The target is a protein of the DUF2922 family, and the binder is a nanobody, a single antibody variable domain.

Target sequence: MEKKTLQMVFTTQGGSTMTISVNDPKSNLTDNEVKSAMEELITLGVFTSSTGDPIAKKSAQIITQTTQELSLA

Starting nanobody sequence: QVQLVESGGGLVQAGGSLRLSCAASGRISGKYDVGWFRQAPGKERESVAAINWYGDRIHYADSVKGRFTISRDNSKNTVYLQMNSLKPEDTAVYYCAAFIEVDEERPTYIVYWGQGTQVTVSS

A model of the two together, with the target as the first chain:
Amino acid sequence: MEKKTLQMVFTTQGGSTMTISVNDPKSNLTDNEVKSAMEELITLGVFTSSTGDPIAKKSAQIITQTTQELSLA
Amino acid sequence: QVQLVESGGGLVQAGGSLRLSCAASGRISGKYDVGWFRQAPGKERESVAAINWYGDRIHYADSVKGRFTISRDNSKNTVYLQMNSLKPEDTAVYYCAAFIEVDEERPTYIVYWGQGTQVTVSS
Repeated sequence: MEKKTLQMVFTTQGGSTMTISVNDPKSNLTDNEVKSAMEELITLGVFTSSTGDPIAKKSAQIITQTTQELSLA
Repeated sequence: QVQLVESGGGLVQAGGSLRLSCAASGRISGKYDVGWFRQAPGKERESVAAINWYGDRIHYADSVKGRFTISRDNSKNTVYLQMNSLKPEDTAVYYCAAFIEVDEERPTYIVYWGQGTQVTVSS
């Protein structure tokens, strides 16, 4: 079974990071769509962390995880 | 697993009002922030409004300021979007999203989306 997650990493006001993750992102997601989504999330102004609010995009990645179940009989 | 169910959509004439609800159920073991988003046919999804867990941080898109009000009732795990003075350009599918913090040491939010509710504003 294959599972995909979009991780969007932001720099916080205090110089640390925070991550917003989306499960099962659409299959044709473009770099520009991710950049725009990250800028929008910063603009919302509702997220915070122990080191402050997200203020800049830092990185983004799509993680693909494949799971093979094994028999234990 | 968290499930979000939007309700309150429908057909309304311009100048009318609708109240959308976003009810969260399932294993919600912490604080969560909520955003309302909308997507009209042939357009990109855009943010409409957002509210944090405590209700003391609220954001509205410029196109809806003064007409829409977001609120929440944490005892019911429900967020509301009161939409007044509706215009044809408000026609869209409205989605709620919950941003649930899962790691306070390294703040990580997981996003859960609702299925969407149609709002149609006729002239």

The site comprises a strand from T17 to N23, a helical segment from E40 to L44, and the following loop from G45 to D53. Numbering runs sequentially along each chain rather than following an antibody scheme. Substituted residues always belong to the nanobody, and the partners they contact belong to the target. All structures and effects described here come from computer models, and none has been checked by experiment.

## Variant 1: A50Y, F99W and Y109N

The starting nanobody is the first baseline. In CDR2, A50 rests against L44 and V46. In CDR3, F99 contacts I20, L41 and F47, while Y109 covers M18, I20 and F47 and hydrogen-bonds to the backbone of T19, S21 and T48.

The variant is a much poorer predicted binder, and no reliable bound structure emerges. Crowding by the larger residues or lost hydrophobic contact at 109 could be responsible.

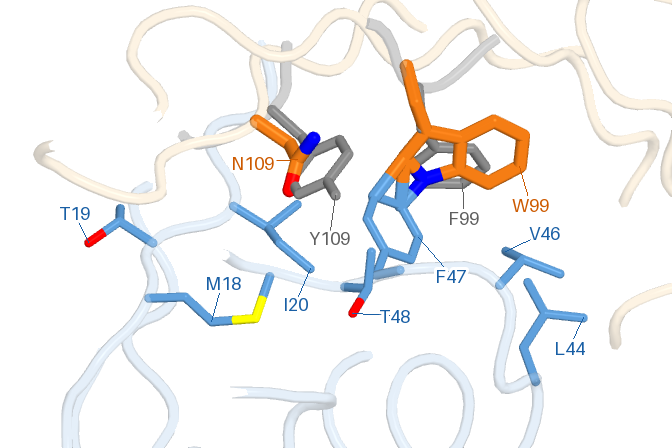
Y109N and F99W near target M18, I20 and F47, with old side chains gray, new ones orange and target residues blue. Each close-up shows one of several predicted models, with close polar atoms joined by dashes; the description keeps to bonds found in a majority of the models.

## Variant 2: R57L and I110L

R57 in CDR2 forms a salt bridge with D53, hydrogen-bonds to the backbone of G45 and F47, and leans on V46. I110 in CDR3 only grazes S21 and N23.

Binding is expected to be far weaker. L110 settles against S21, but L57 merely brushes V46 and T48. Leucine has neither charge nor side-chain hydrogen-bond donors, making position 57 the likelier cause.

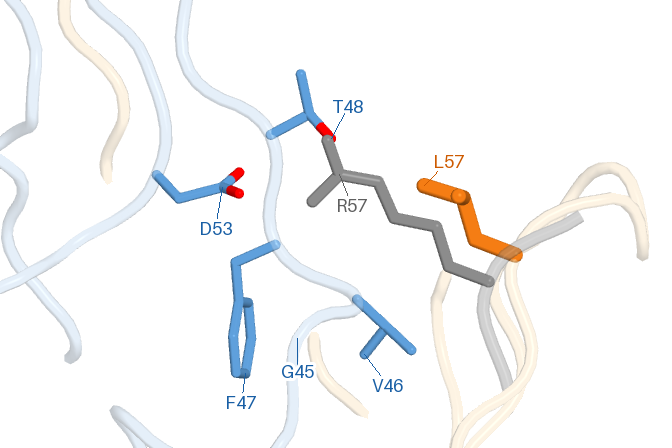
R57L beside target G45, V46, F47 and D53.

## Variant 3: P107G and V111A

Both CDR3 residues pair with the target strand through backbone hydrogen bonds, P107 with T19 and V111 with S21. The proline also contacts M18 and S49, and the valine V22.

This is a better predicted binder and becomes the baseline. G107 and A111 keep the backbone bonds but give up the other contacts, so the contacts do not explain the gain. Smaller residues may let the strands align more easily.

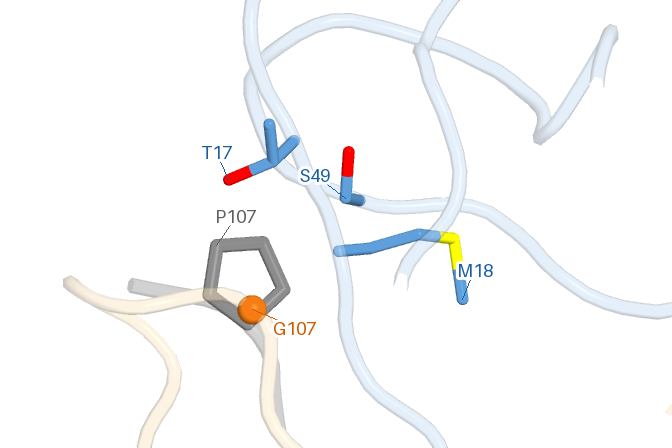
P107G near target T17, M18 and S49.

## Variant 4: R57W and F99V

R57 engages G45, V46 and D53, and F99 fills the hydrophobic patch of I20, L41 and F47.

The result is a far poorer predicted binder. W57 lies against G45 and V46 without the hydrogen bond or salt bridge, and the shorter V99 no longer reaches L41. Either loss could matter.

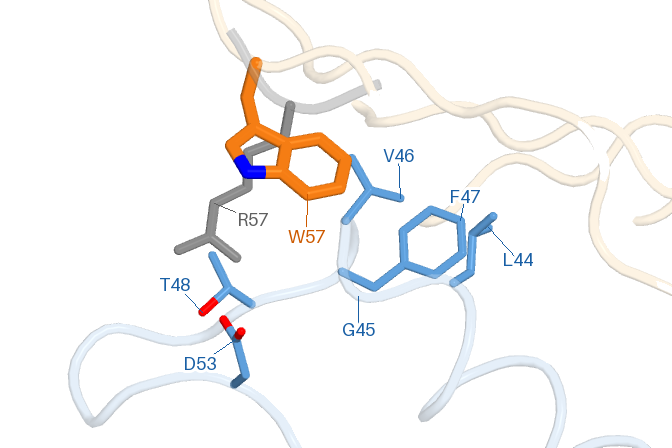
R57W alongside target G45, V46 and D53.

## Variant 5: R57Y and Y109W

R57 again starts from its bonds to G45 and D53. Y109 lies over M18 and I20, with its side chain bonded to the T48 backbone.

This variant is expected to be a weaker binder. W109 loses that bond but spreads onto F47, T48 and S49, while Y57 keeps only nonpolar contact with G45 and V46. The broader aromatic surface apparently cannot offset the missing polar interactions.

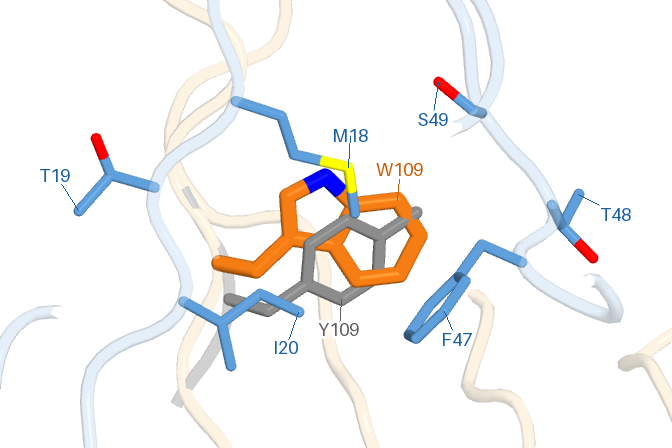
Y109W among target M18, I20, F47, T48 and S49.

## Variant 6: G107P and I110E

G107 makes a backbone hydrogen bond with T19, and I110 sits loosely by S21 and N23.

Predicted binding is essentially unchanged, and the baseline stays. Proline keeps the bond and regains S49, while E110 is as loosely engaged as isoleucine. Position 107 seems to accept either residue, perhaps because its main role lies in the backbone.

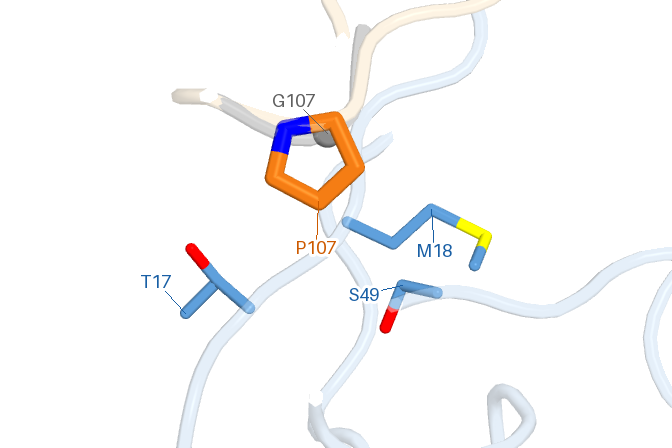
G107P next to target T17, M18 and S49.

## Variant 7: R57L and A111V

R57 links G45, V46 and D53, while A111 meets only S21, backbone to backbone.

A much weaker binder is predicted. V111 recovers contact with V22, but L57 retains only V46. Since variant 2 shares R57L and fares similarly, the lost polar bonds of arginine are the probable explanation.

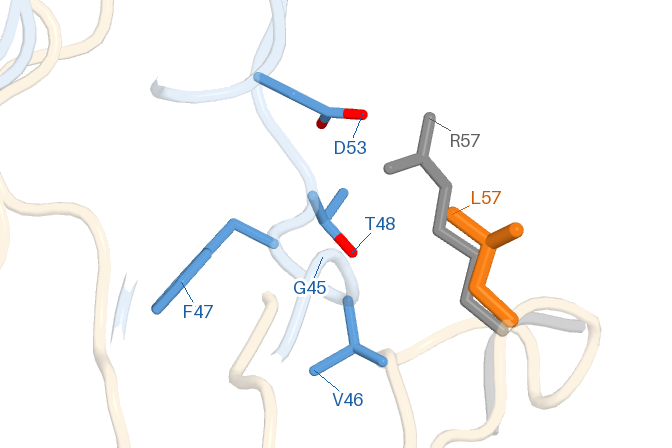
R57L facing target G45, V46 and D53.

## Variant 8: T108R and I110Q

These CDR3 residues make only glancing contact with the strand, T108 with T19 and I110 with S21 and N23.

The pair is expected to give a stronger binder, and both substitutions enter the baseline. R108 remains marginal, whereas Q110 rests against S21 and hydrogen-bonds to its backbone and to N23. The glutamine amide suits this polar surface and plausibly supplies the gain, although it is not tested alone.

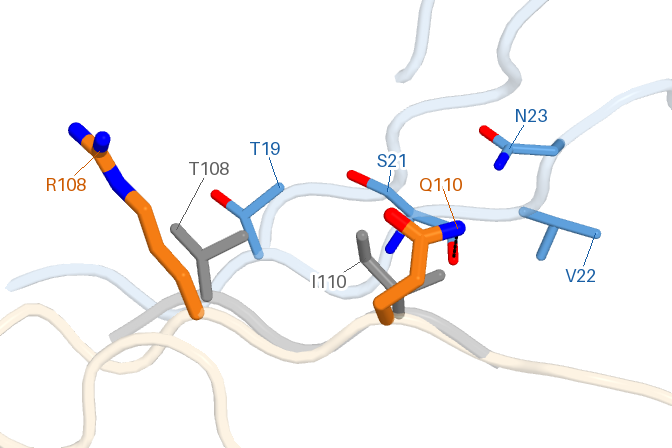
I110Q and T108R along target T19, S21 and N23.

## Variant 9: R57D and Q110N

R57 bonds to D53 and the backbone of G45 and F47, and Q110 bonds to S21 and N23.

This is a much poorer predicted binder. Neither replacement keeps those bonds: D57 skims G45, V46 and T48, and N110 skims S21. Aspartate probably repels target D53, and asparagine, one carbon shorter than glutamine, may fall short of its partners.

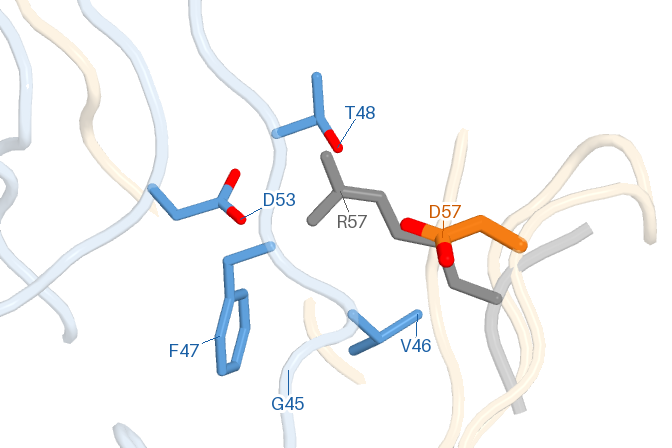
R57D near target G45, V46, T48 and D53.

## Variant 10: N52M and H59Y

In CDR2, N52 contacts V46, and H59 contacts L44 at the end of the helix.

Weaker binding is expected. M52 keeps V46 and Y59 adds T43, but nanobody R57 loses its contact with V46 and its bond to the F47 backbone. The bulkier neighbors may displace the arginine.

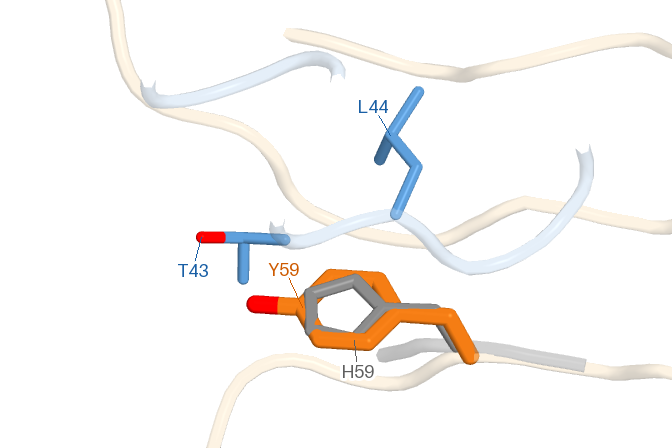
H59Y against target T43 and L44.

## Variant 11: A50V and Q110S

A50 nestles against L44 and V46, while Q110 reaches S21 and N23.

The variant is a poorer predicted binder. V50 has the same partners as alanine, but S110 makes only faint contact with S21. Serine is probably too short to reproduce the glutamine's hydrogen bonds, though the valine may also contribute.

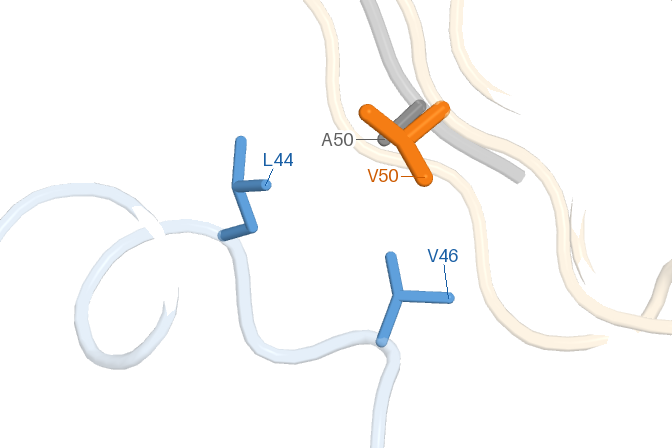
A50V beside target L44 and V46.

## Variant 12: F99P, Y109H and A111V

F99 contacts I20, L41 and F47, Y109 covers M18, I20 and F47, and A111 pairs with S21.

Predicted binding falls sharply. P99 keeps only F47, and H109 contacts M18 and S49 but loses I20, F47 and the bond to T48. The strand pairing survives and V111 adds V22, which suggests that neither makes up for uncovering the hydrophobic patch.

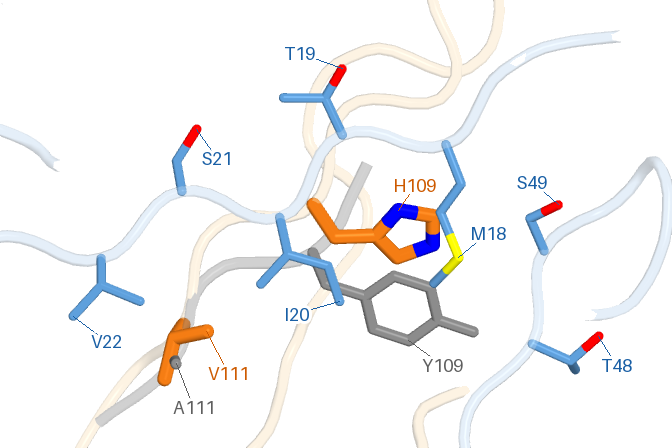
Y109H and A111V along target M18, I20, S21 and V22.

## Variant 13: R57L and H59L

R57 holds D53 and the loop from G45 to F47, and nearby H59 rests on L44.

This variant is expected to be a far weaker binder. L57 touches only V46, and L59 shifts to G45. Every variant lacking R57 has fallen behind, whatever accompanies the change, which points to its charge and hydrogen bonds as important.

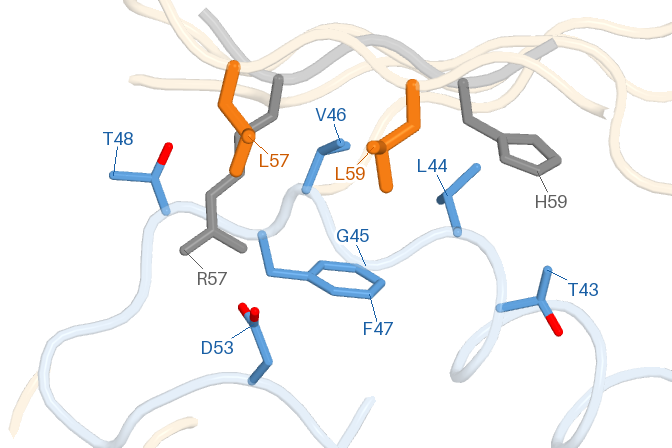
R57L and H59L near target L44, G45, V46 and D53.

## Variant 14: F99R, Y109D and A111T

F99 and Y109 share the hydrophobic surface around I20 and F47, and A111 bonds to the S21 backbone.

The outcome is a much poorer predicted binder, for which no dependable complex is modelled. Burying charged side chains against nonpolar residues is costly, and that likely matters more than the threonine.

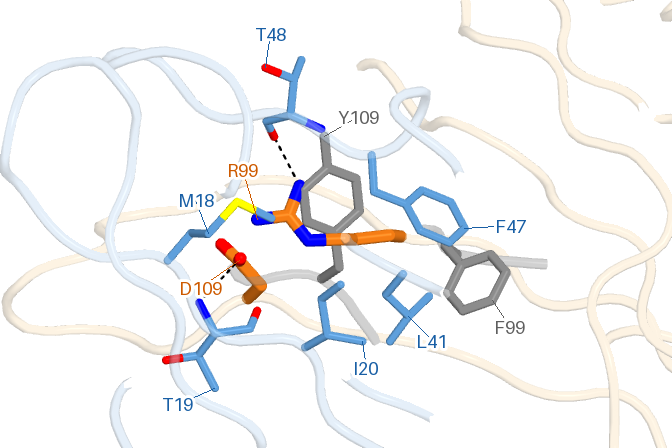
F99R and Y109D at target M18, I20, L41 and F47.

## Variant 15: D33A, A50V and E105K

D33 in CDR1 lies against F47, A50 contacts L44 and V46, and E105 in CDR3 hydrogen-bonds through its backbone to S50.

The variant is neither a better nor a poorer predicted binder, so it is not carried forward. A33 lightly touches V46 and F47, V50 keeps its partners, and K105 preserves the backbone bond. Valine appears tolerable at 50, which makes Q110S the likelier problem in variant 11.

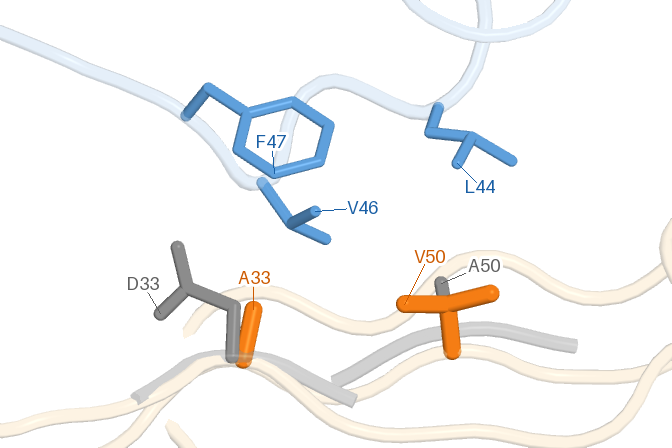
A50V and D33A near target L44, V46 and F47.

## Variant 16: N52M, F99L and Q110T

N52 contacts V46, F99 spans I20, L41 and F47, and Q110 bonds to S21 and N23.

Much weaker binding is expected. M52 gains F47, but L99 misses L41 and T110 makes neither hydrogen bond. Like valine and proline, leucine seems unable to fill the space of phenylalanine, although all three substitutions may share the cost.

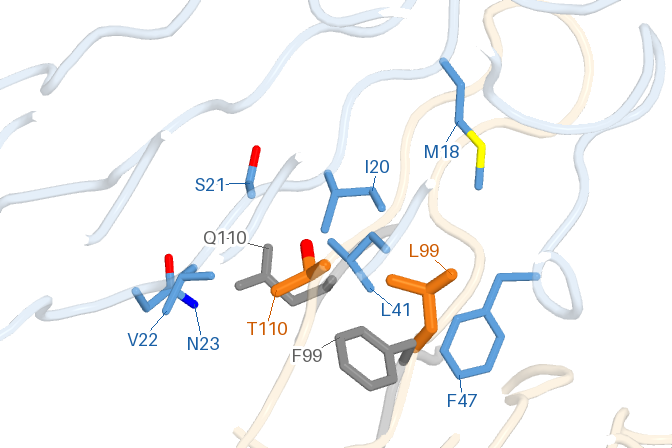
F99L and Q110T near target I20, S21, N23, L41 and F47.

## Variant 17: D33A, E101L and Y109V

D33 contacts F47, and E101 in CDR3 has no lasting partner. Y109 covers M18, I20 and F47, pairs with T19 and S21, and bonds to the T48 backbone.

This is a better predicted binder and becomes the baseline. V109 gives up F47 and T48 but keeps M18, I20 and the strand pairing, so an aromatic ring is not required. A33 contacts V46 and F47, L101 grazes T48, and nanobody E104 now contacts S49 and forms backbone hydrogen bonds with S50. Removing acidic groups near a hydrophobic surface may help, as may valine's preference for strands, but no single substitution can be credited.

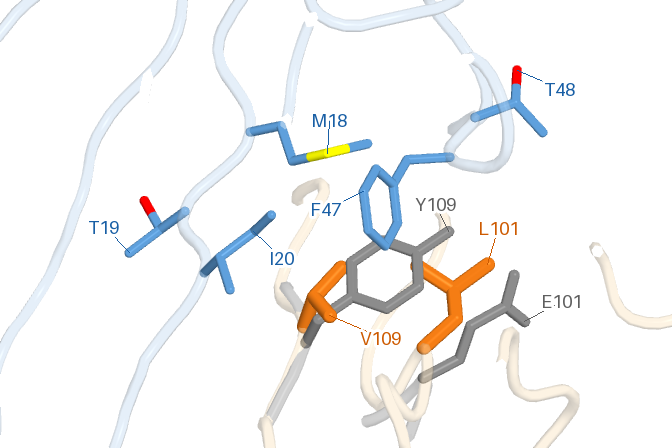
Y109V and E101L near target M18, I20, F47 and T48.

## What the target wants from a binder

Variant 17 is the best design overall and a far better predicted binder than the start, with a confidently modelled interface. It carries D33A, E101L, P107G, T108R, Y109V, I110Q and V111A.

Final nanobody sequence: QVQLVESGGGLVQAGGSLRLSCAASGRISGKYAVGWFRQAPGKERESVAAINWYGDRIHYADSVKGRFTISRDNSKNTVYLQMNSLKPEDTAVYYCAAFILVDEERGRVQAYWGQGTQVTVSS

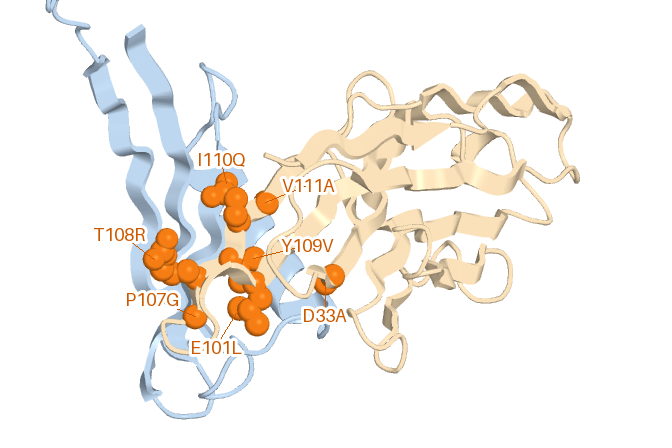
The final complex, with the target pale blue, the nanobody pale orange and side chains that differ from the start as orange spheres.

The predictions favor a CDR3 that pairs with target T19 and S21 through the backbone of positions 107, 109 and 111. Small residues suffice at 107 and 111. Position 109 suits a hydrophobic side chain such as valine over M18 and I20, and position 110 suits glutamine, which can reach the S21 backbone. Phenylalanine at 99 is favored for spanning I20, L41 and F47.

Along the target's helix and loop, the predictions favor arginine at 57, bonded to D53 and the G45 backbone. Compact nanobody residues A33, A50 and N52 surround target V46, with H59 against T43 and L44. Framework S47, never varied, hydrogen-bonds to target E40.

The models argue against replacing R57 or F99, putting shorter polar residues at 110, enlarging 52 and 59 together, or bringing charge onto the hydrophobic patch. Because substitutions are always tested in combination, these preferences are inferences, firmest where different variants agree.